# An antibody Fv against a Flavobacteriaceae helix-turn-helix protein

## The starting interface

The target was a helix-turn-helix type 11 domain-containing protein from Flavobacteriaceae, possibly just one domain of it. All structures and binding effects here were computed, so they are presumably reasonable guesses but not measurements.

Target sequence: MVLRKYINRIEQLDQLIRLESTGNPEECAKKLNISKRSLYSLIDELKKDFKCPIIYSRHKRSYIYTKEGTISGFHFKSKYKIKSK

Starting Fv: VH: EVQLVESGAEVKKPGSSVKVSCKASGGTFRLHEFSWVRQAPGQGLEWMGGIEIYEGVPNYAQKFQGRVTITADRSTSTVYMELSGLRSEDTAVYYCARASPYGDPGTLDLWGRGTLVTVSS VL: QSVLTQPPSASGTPGQRVTISCSGSSSNIGTYDVYWYQQLPGTAPKLLIYRDYQRASGVPDRFSGSKSGTSASLAISGLRSEDEADYYCATWDDSLDGNVFGGGTKLTVL

Predicted starting complex, target first:
């Protein structure tokens, strides 16, 4: 349950950043229904642990990505089929 | 190691212009906003404006609108501030400062040593 | 005159705790993060506090920031002679559409 909420926040934030529609940090936190402090922690973790190329653009009033890419999903990838047929 | 190196001190006549440069060494120049902050002798800090390098978009304090131009050259990692119509009250130390790319541009985490511009006849 | 009001001076003796206030409005401190800068005599400013309360790298934990409503505070505990400096609060202001600095507070260590 805690992990699912965290993943959902990451996915929502990622979508807002791609659409360049987060707003400023106060507005972004409100859209995610979290505190500004939690938002900063989330941004810092995305930068540090996921190497997301996020900056804040005051002109666009949004966090933006500076490179094209995707955050890898949480999917188990099998190396080999385990009895496909 | 990241450093901001500003151009040298200048003496200018009233009515002229000054252009101060700020070269950033190392790091991720294009990901930052840079600000210009001045300080007249014995006075406080005054924000003049800044520029988002990635978008190439300047923003100017209302007090300086029309007199200040802030530009950047990505190929040399250099930010410029040009102040026109100089008066004696423009005598100040002019700092360039780098903003954190992840937050409010008010997070000026790296400062140059400042450039003294003296306006006298 | 800045829209952010700081006392022009403050003082304390070594080992004391001192606070420096910064008063603003809903268009600035009430909406945006507050930053604190230290300027030692003859040097460029240095970031002390960002995001209202978070210490910049290398800043001792005897420095702390706080915010309540439209006012912010910098507290310095265990005051030392090397803390003698000018201190500035800063934030964004919607009415001015720009960054603003407080007028600064000269801290004297007696």

Binder residues carry HC (heavy chain) or LC (light chain), and unlabelled residues belong to the target. Numbering is sequential along each chain.

The heavy chain covered the target's strands and the short helix containing R58, H59 and K60. HC L31 and HC Y54 lay against I55, HC E52 hydrogen-bonded to S57 and the backbone just beyond it, and HC E33 paired with R58. CDR-H3 reached K47, I54 and Y56. The light chain faced the helix bearing K36, R37, Y40 and D44.

Each variant was built on the baseline, the best design up to that point, and compared with it.

## The strand face and the Y40 helix

The first variant was HC R30L/Y54E/V57Q. HC R30 had grazed T66, HC Y54 had covered I55, I64 and T66, and HC V57 had rested on H59. Relative to the baseline, predicted affinity was lowered. HC Q57 still reached H59, but HC L30 and HC E54 made no lasting contact, and HC E55 lost K60. A carboxylate was probably a poor substitute for a ring over two isoleucines.

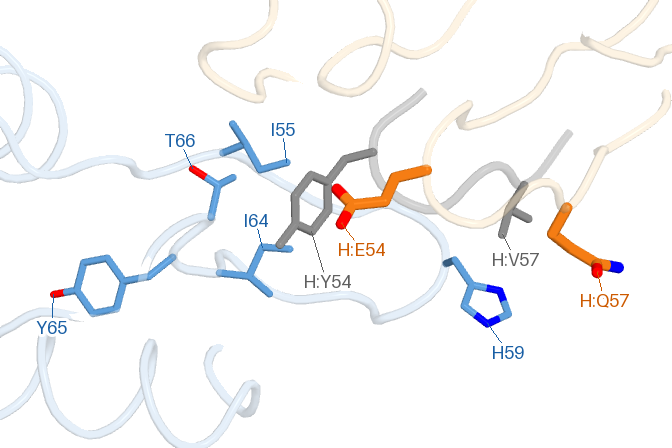
HC Y54E/V57Q near I55, H59, I64 and T66, with old side chains gray, new ones orange and target residues blue. Only one of the repeated predictions is pictured each time, with dashes for its possible hydrogen bonds; the text follows the consensus of the predictions, so the two can differ.

HC R30I with LC R51I replaced two arginines, one at the edge of T66 and one, in CDR-L2, lying against Y40 and paired with D44. This variant was predicted to bind worse. LC I51 kept the Y40 contact without the salt bridge, HC I30 stayed clear of the target, and LC D33 no longer rested on Y40. New hydrogen bonds from HC E55 to S57 and H59 apparently did not compensate.

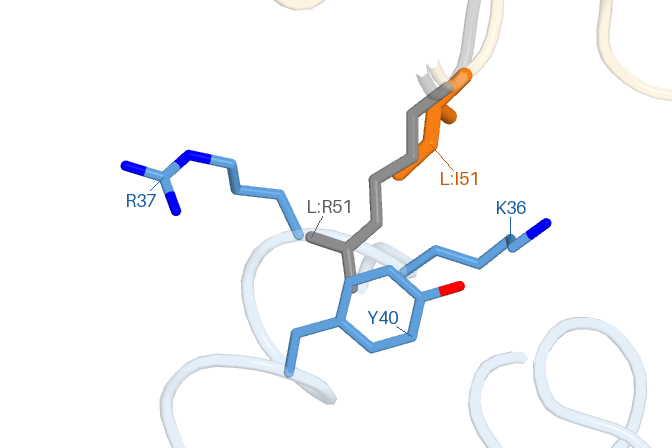
LC R51I near K36, R37 and Y40, with the old binder laid onto the new pose.

HC E33D with LC D33R shortened the partner of R58 and reversed the charge of a CDR-L1 residue that paired with K36, hydrogen-bonded to Y40 and sat near E26. Predicted binding was far worse than the baseline's, and the Fv could not be placed reliably. An arginine facing K36 may have been repelled, and the shorter acid may have fallen short of R58.

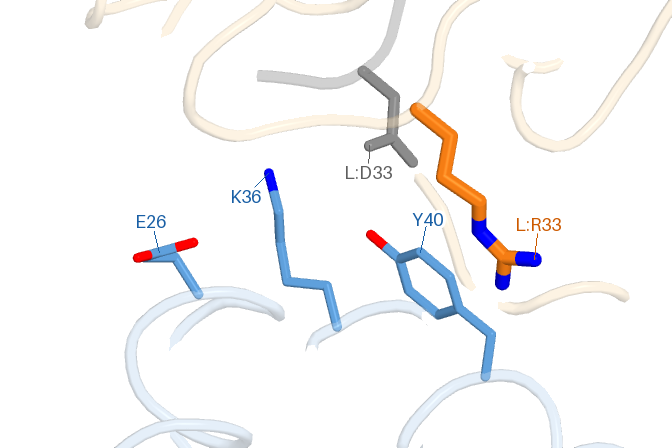
LC D33R beside E26, K36 and Y40.

In LC Y32E/R51N, the mutations replaced a tyrosine skimming N24, E26 and K36, and again the arginine that met Y40 and D44. Computed affinity came out lower. LC E32 hydrogen-bonded to N24 and LC N51 still touched Y40, but the D44 salt bridge was gone and LC Y53 no longer lay against R37. A looser hold on this helix plausibly outweighed several small gains elsewhere.

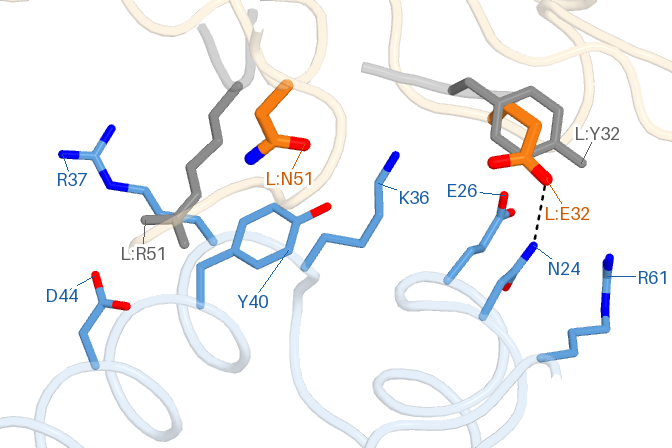
LC Y32E/R51N among N24, E26, K36, R37, Y40 and D44.

## Around R58 and K36

Next came HC N59Q with LC D33W/W92Q. HC N59 had brushed R58, LC W92 had lain against it, and LC D33 had held K36 and Y40. Predicted affinity fell sharply, and no dependable pose emerged. The variant gave up both an aromatic surface for R58 and a countercharge for K36, either of which could have mattered.

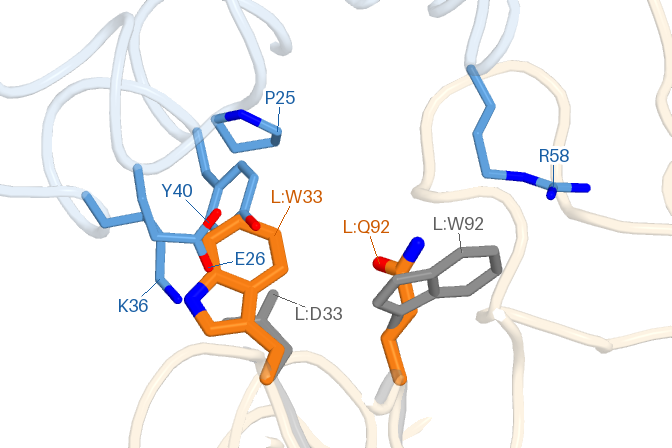
LC D33W/W92Q near K36, Y40 and R58, with the variant laid onto the earlier design's pose.

HC E55F/Y102F with LC D33I put nonpolar side chains in place of the salt-bridge partner of K60, a tyrosine against K47 and I54, and the aspartate at K36 and Y40. The variant was expected to bind worse. HC F55 spread over H59, K60 and I64, while HC F102 kept only K47. LC I33 touched Y40 but could form neither the hydrogen bond nor the salt bridge, a loss that may have masked any benefit from the new ring.

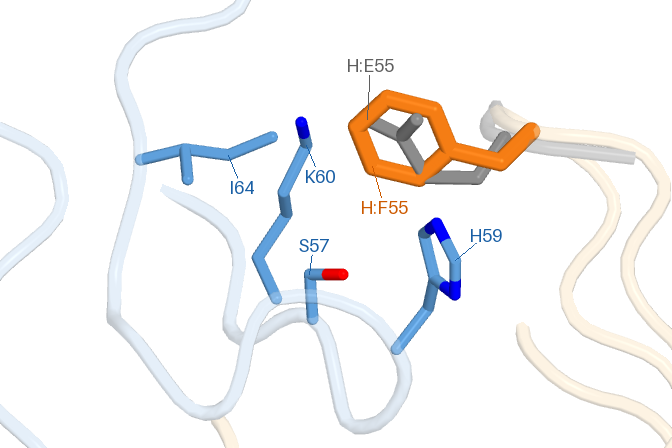
HC E55F near S57, H59, K60 and I64.

LC D33I/Y53E again removed the aspartate at K36 and Y40, along with a tyrosine that lay against R37 and hydrogen-bonded to it. Modelled binding was far below the baseline's, with no trustworthy placement. An acid near R37 looks reasonable, so the blame may lie with disturbing neighbouring contacts on the same helix at once.

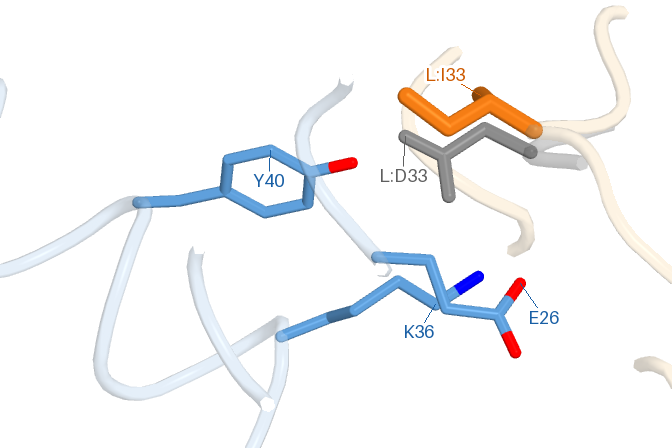
LC D33I beside E26, K36 and Y40.

## CDR-H2 and the S57 to K60 segment

HC E52D/E55D/Y102R shortened the glutamate bonded to S57 and the R58 and H59 backbone, shortened the one paired with K60, and replaced the tyrosine at K47 and I54. Predicted affinity was lower. HC D52 only skimmed its former partners, HC D55 hydrogen-bonded to H59 instead of reaching K60, and HC R102 made little contact. Both acids kept their charge, which suggests that reach mattered here.

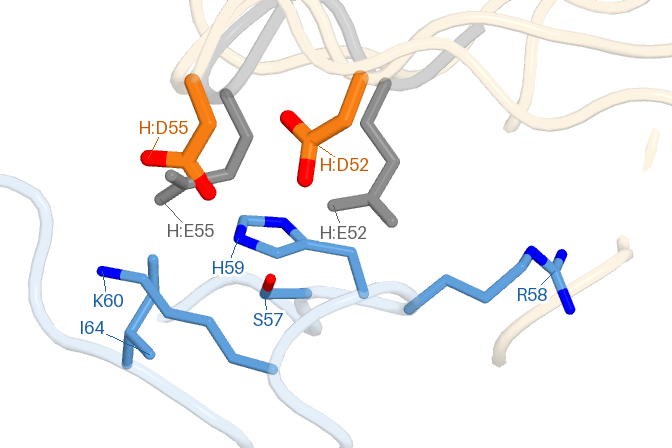
HC E52D/E55D along S57, R58, H59 and K60.

HC E52K with LC D33N reversed the charge facing S57, R58 and H59 and neutralized the partner of K36. Relative to the baseline, computed affinity was greatly lowered, and the complex had no reliable arrangement. Lysine cannot accept hydrogen bonds from backbone amides, and it probably suited this positively charged segment badly. Asparagine also gave up the ion pair.

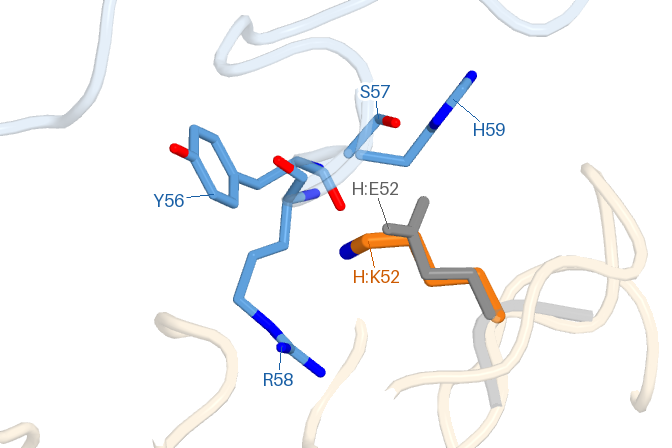
HC E52K near S57, R58 and H59, with the variant laid onto the earlier design's pose.

HC L31I/E55Y changed a leucine touching I55 and T66 and the glutamate paired with K60. The variant was predicted to bind better and became the baseline. HC I31 kept only I55, whereas HC Y55 lay across S57, H59, K60 and I64. Broad coverage by a ring seemed worth more than an exposed salt bridge, though the two mutations were not separated. Phenylalanine had made similar contacts, but in a variant lacking LC D33.

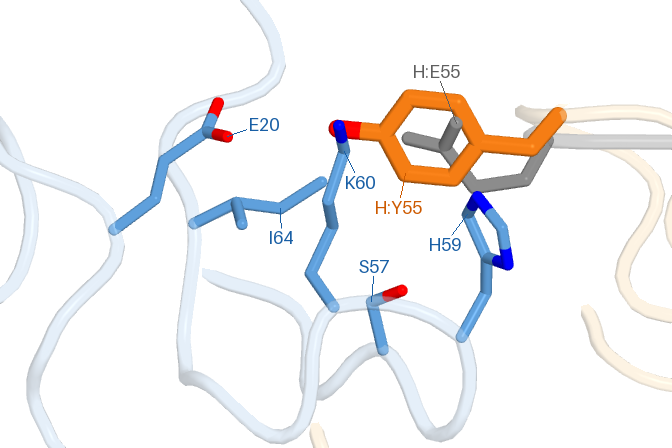
HC E55Y near S57, H59, K60 and I64.

HC I31Q/Y54N placed amides where an isoleucine had met I55 and a tyrosine had covered I55, I64 and T66. Predicted binding was worse than that of the new baseline. Both amides made only glancing contact, and HC Y55 slipped off S57. As with HC Y54E, polar side chains appeared to leave this nonpolar patch uncovered.

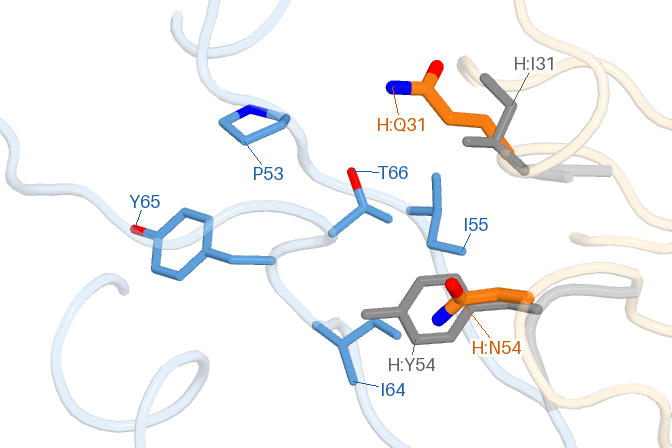
HC I31Q/Y54N over I55, I64 and T66.

HC Y55D with LC Y32Q/D33Y replaced the ring spanning S57, H59, K60 and I64, a peripheral tyrosine near E26 and K36, and the aspartate holding K36 and Y40. Computed affinity was much lower. HC D55 kept only H59, and LC Q32 grazed K36. LC Y33 touched K36, R37 and Y40 but lacked the aspartate's polar bonds. These losses probably outweighed the gains, which included a salt bridge from LC D52 to R37.

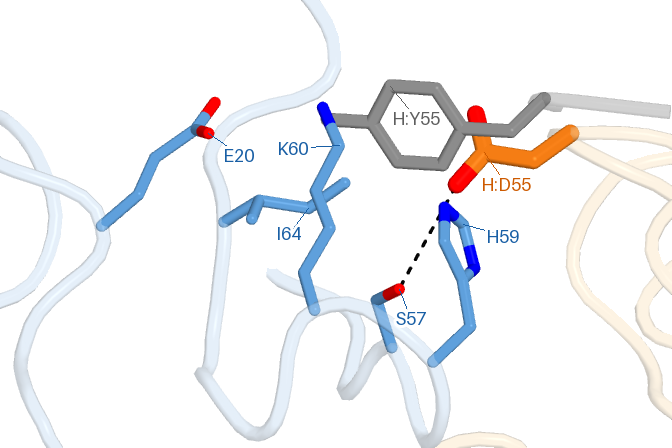
HC Y55D near S57, H59, K60 and I64.

The next variant combined HC E52L with LC T31R, changing the glutamate bonded to S57, R58 and H59 and a threonine at the fringe of E26 and K36. Predicted affinity dropped steeply, and no credible pose was found. Leucine would leave the target's hydrogen-bond donors without a partner, and the arginine may have added repulsion near K36.

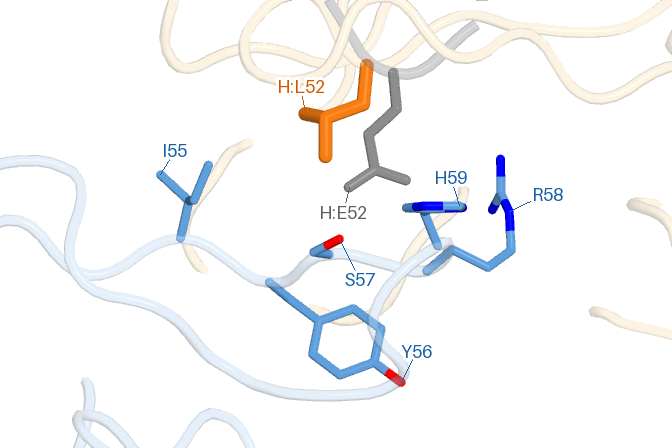
HC E52L beside S57, R58 and H59.

## CDR-H3 and the surrounding rim

HC P101D/P105L with LC Y53D replaced two CDR-H3 prolines and the tyrosine at R37. In this baseline, HC P101 only skimmed I54 and I55, and HC P105 rested on Y56. The variant was expected to bind better, and all three mutations were carried forward. HC D101 formed a salt bridge and a backbone hydrogen bond with K47, HC L105 met P25 and Y56 and made a backbone hydrogen bond to R58, and LC D53 paired with R37. HC G103 also bonded to Y63 and HC D104 reached Y40, suggesting that the loop settled closer without its prolines. Unlike LC Y53E, this acid arrived with LC D33 intact.

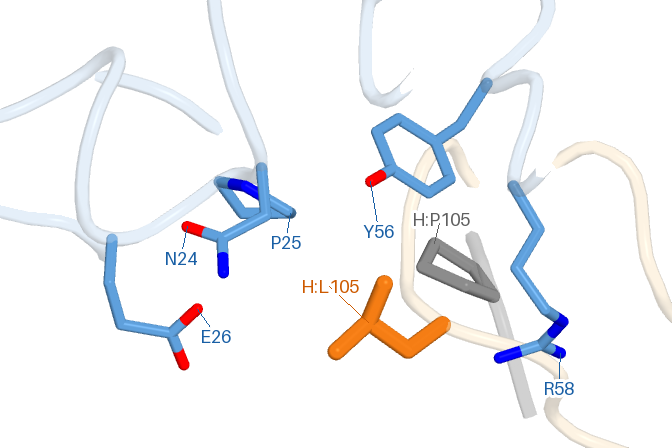
HC P105L near P25, Y56 and R58.

HC E33D/E52Y/Y55R changed the partner of R58, the glutamate anchored at S57 and the ring over H59, K60 and I64. Modelled binding was far worse than the baseline's, and the Fv's position was uncertain. Likely causes included a bulky ring displacing a well-placed carboxylate and a new positive charge near K60.

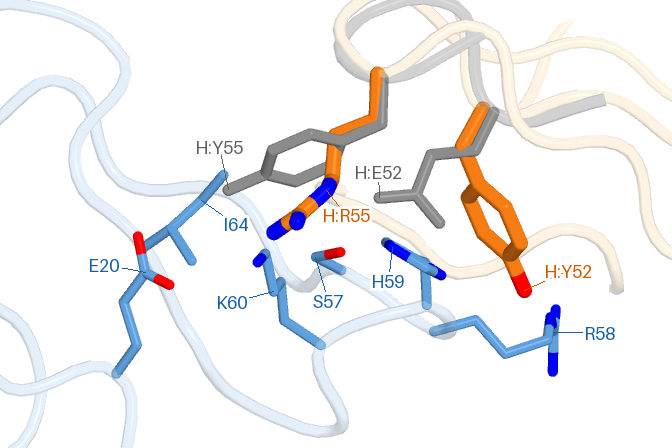
HC E52Y/Y55R near S57, R58, H59, K60 and I64, with the variant laid onto the earlier design's pose.

HC I31G with LC D53V removed the side chain against I55 and the acid paired with R37. Predicted affinity was lower. Both replacements hardly reached the target, and HC L105 lost its hydrogen bond to R58. Less nonpolar cover and a missing ion pair could each have contributed.

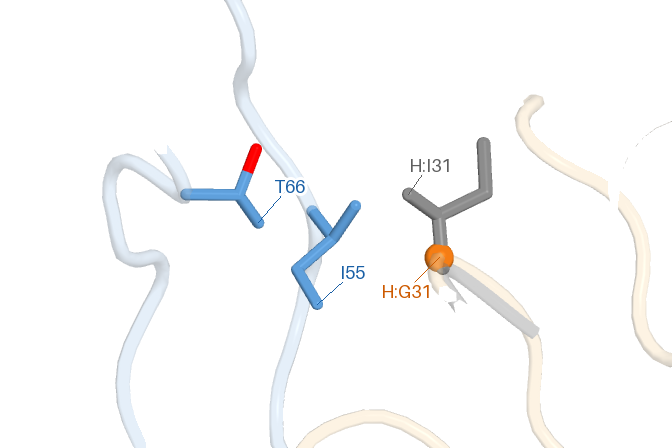
HC I31G near I55 and T66.

HC Y54F/Y102W with LC N99D changed the ring over I55, I64 and T66, a tyrosine now only brushing D44 and K47, and a CDR-L3 asparagine at the edge of R58. Computed affinity was neither clearly raised nor lowered, so the baseline stayed. HC F54 kept I64 and T66, HC W102 grazed I43, and LC D99 paired with R58. Meanwhile LC R51 lost its salt bridge to D44 and HC L105 its bond to R58, so gains and losses may have cancelled.

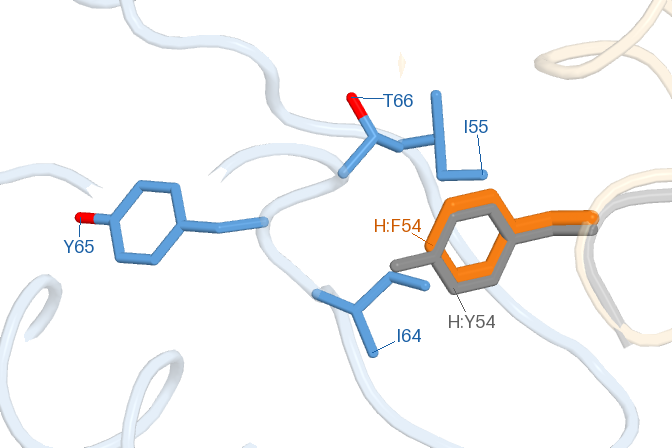
HC Y54F over I55, I64 and T66.

HC T28N/Y102W with LC Y32N changed a threonine with no lasting target contact, the tyrosine near D44 and K47, and a tyrosine resting on E26. The variant was predicted to bind better and became the baseline. HC N28, HC W102 and LC N32 made little or no contact, and HC L105 again lost its bond to R58. However, LC T31 gained a backbone hydrogen bond to K36, and LC D33 no longer sat close to the like-charged E26. A small shift of CDR-L1 may have helped, but the contacts explain this result only weakly.

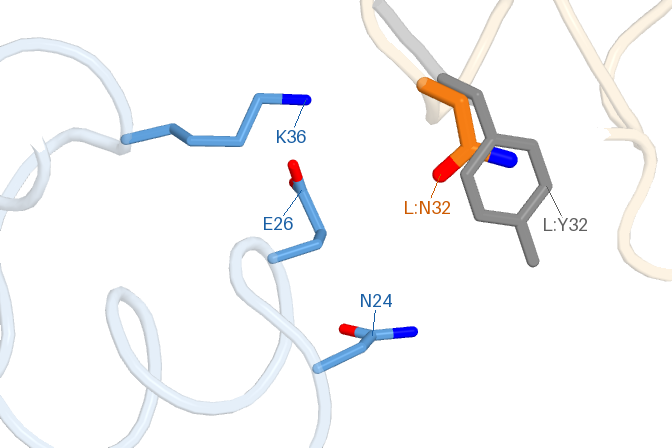
LC Y32N near N24, E26 and K36.

## The resulting design

That last variant was the best overall, carrying HC T28N/L31I/E55Y/P101D/Y102W/P105L and LC Y32N/Y53D. It was predicted to bind far better than the starting Fv, with a confidently modelled interface.

Final Fv: VH: EVQLVESGAEVKKPGSSVKVSCKASGGNFRIHEFSWVRQAPGQGLEWMGGIEIYYGVPNYAQKFQGRVTITADRSTSTVYMELSGLRSEDTAVYYCARASDWGDLGTLDLWGRGTLVTVSS VL: QSVLTQPPSASGTPGQRVTISCSGSSSNIGTNDVYWYQQLPGTAPKLLIYRDDQRASGVPDRFSGSKSGTSASLAISGLRSEDEADYYCATWDDSLDGNVFGGGTKLTVL

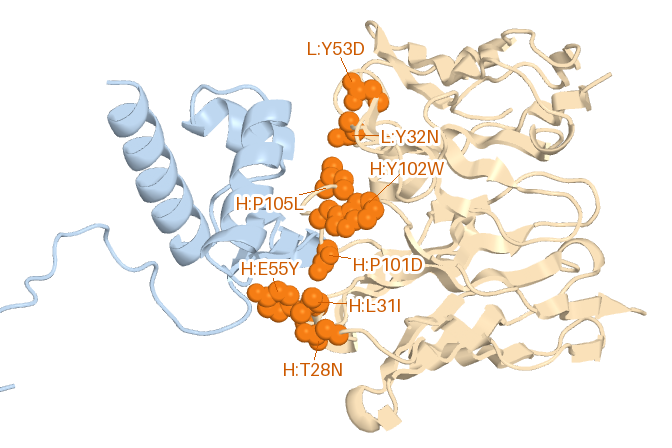
The whole final complex, with the target pale blue, the binder pale orange and side chains that differ from the start as orange spheres.

## What this target wants

Mutations always came in groups, so preferences at single positions are inferences. The predictions favored acids of the right length at the target's basic and hydrogen-bonding sites: glutamate at HC 52 for S57 and the R58 and H59 backbone, glutamate at HC 33 for R58, and aspartate at LC 33 for K36 and Y40. Every variant that altered one of these was predicted to bind worse, often far worse. Aspartate also suited LC 53, opposite R37, and arginine at LC 51 complemented Y40 and D44.

Over I55, I64 and H59, the predictions favored aromatic rings at HC 54 and HC 55, with a branched nonpolar residue at HC 31. The best design also kept LC W92 against R58 and had a CDR-H3 with HC D101 at K47 and HC L105 against P25 and Y56 in place of prolines.

The changes to avoid, on these predictions, were new positive charge near K36 or the R58 to K60 segment, shortened or neutralized anchoring acids, and small or polar replacements for the side chains covering I55 and I64.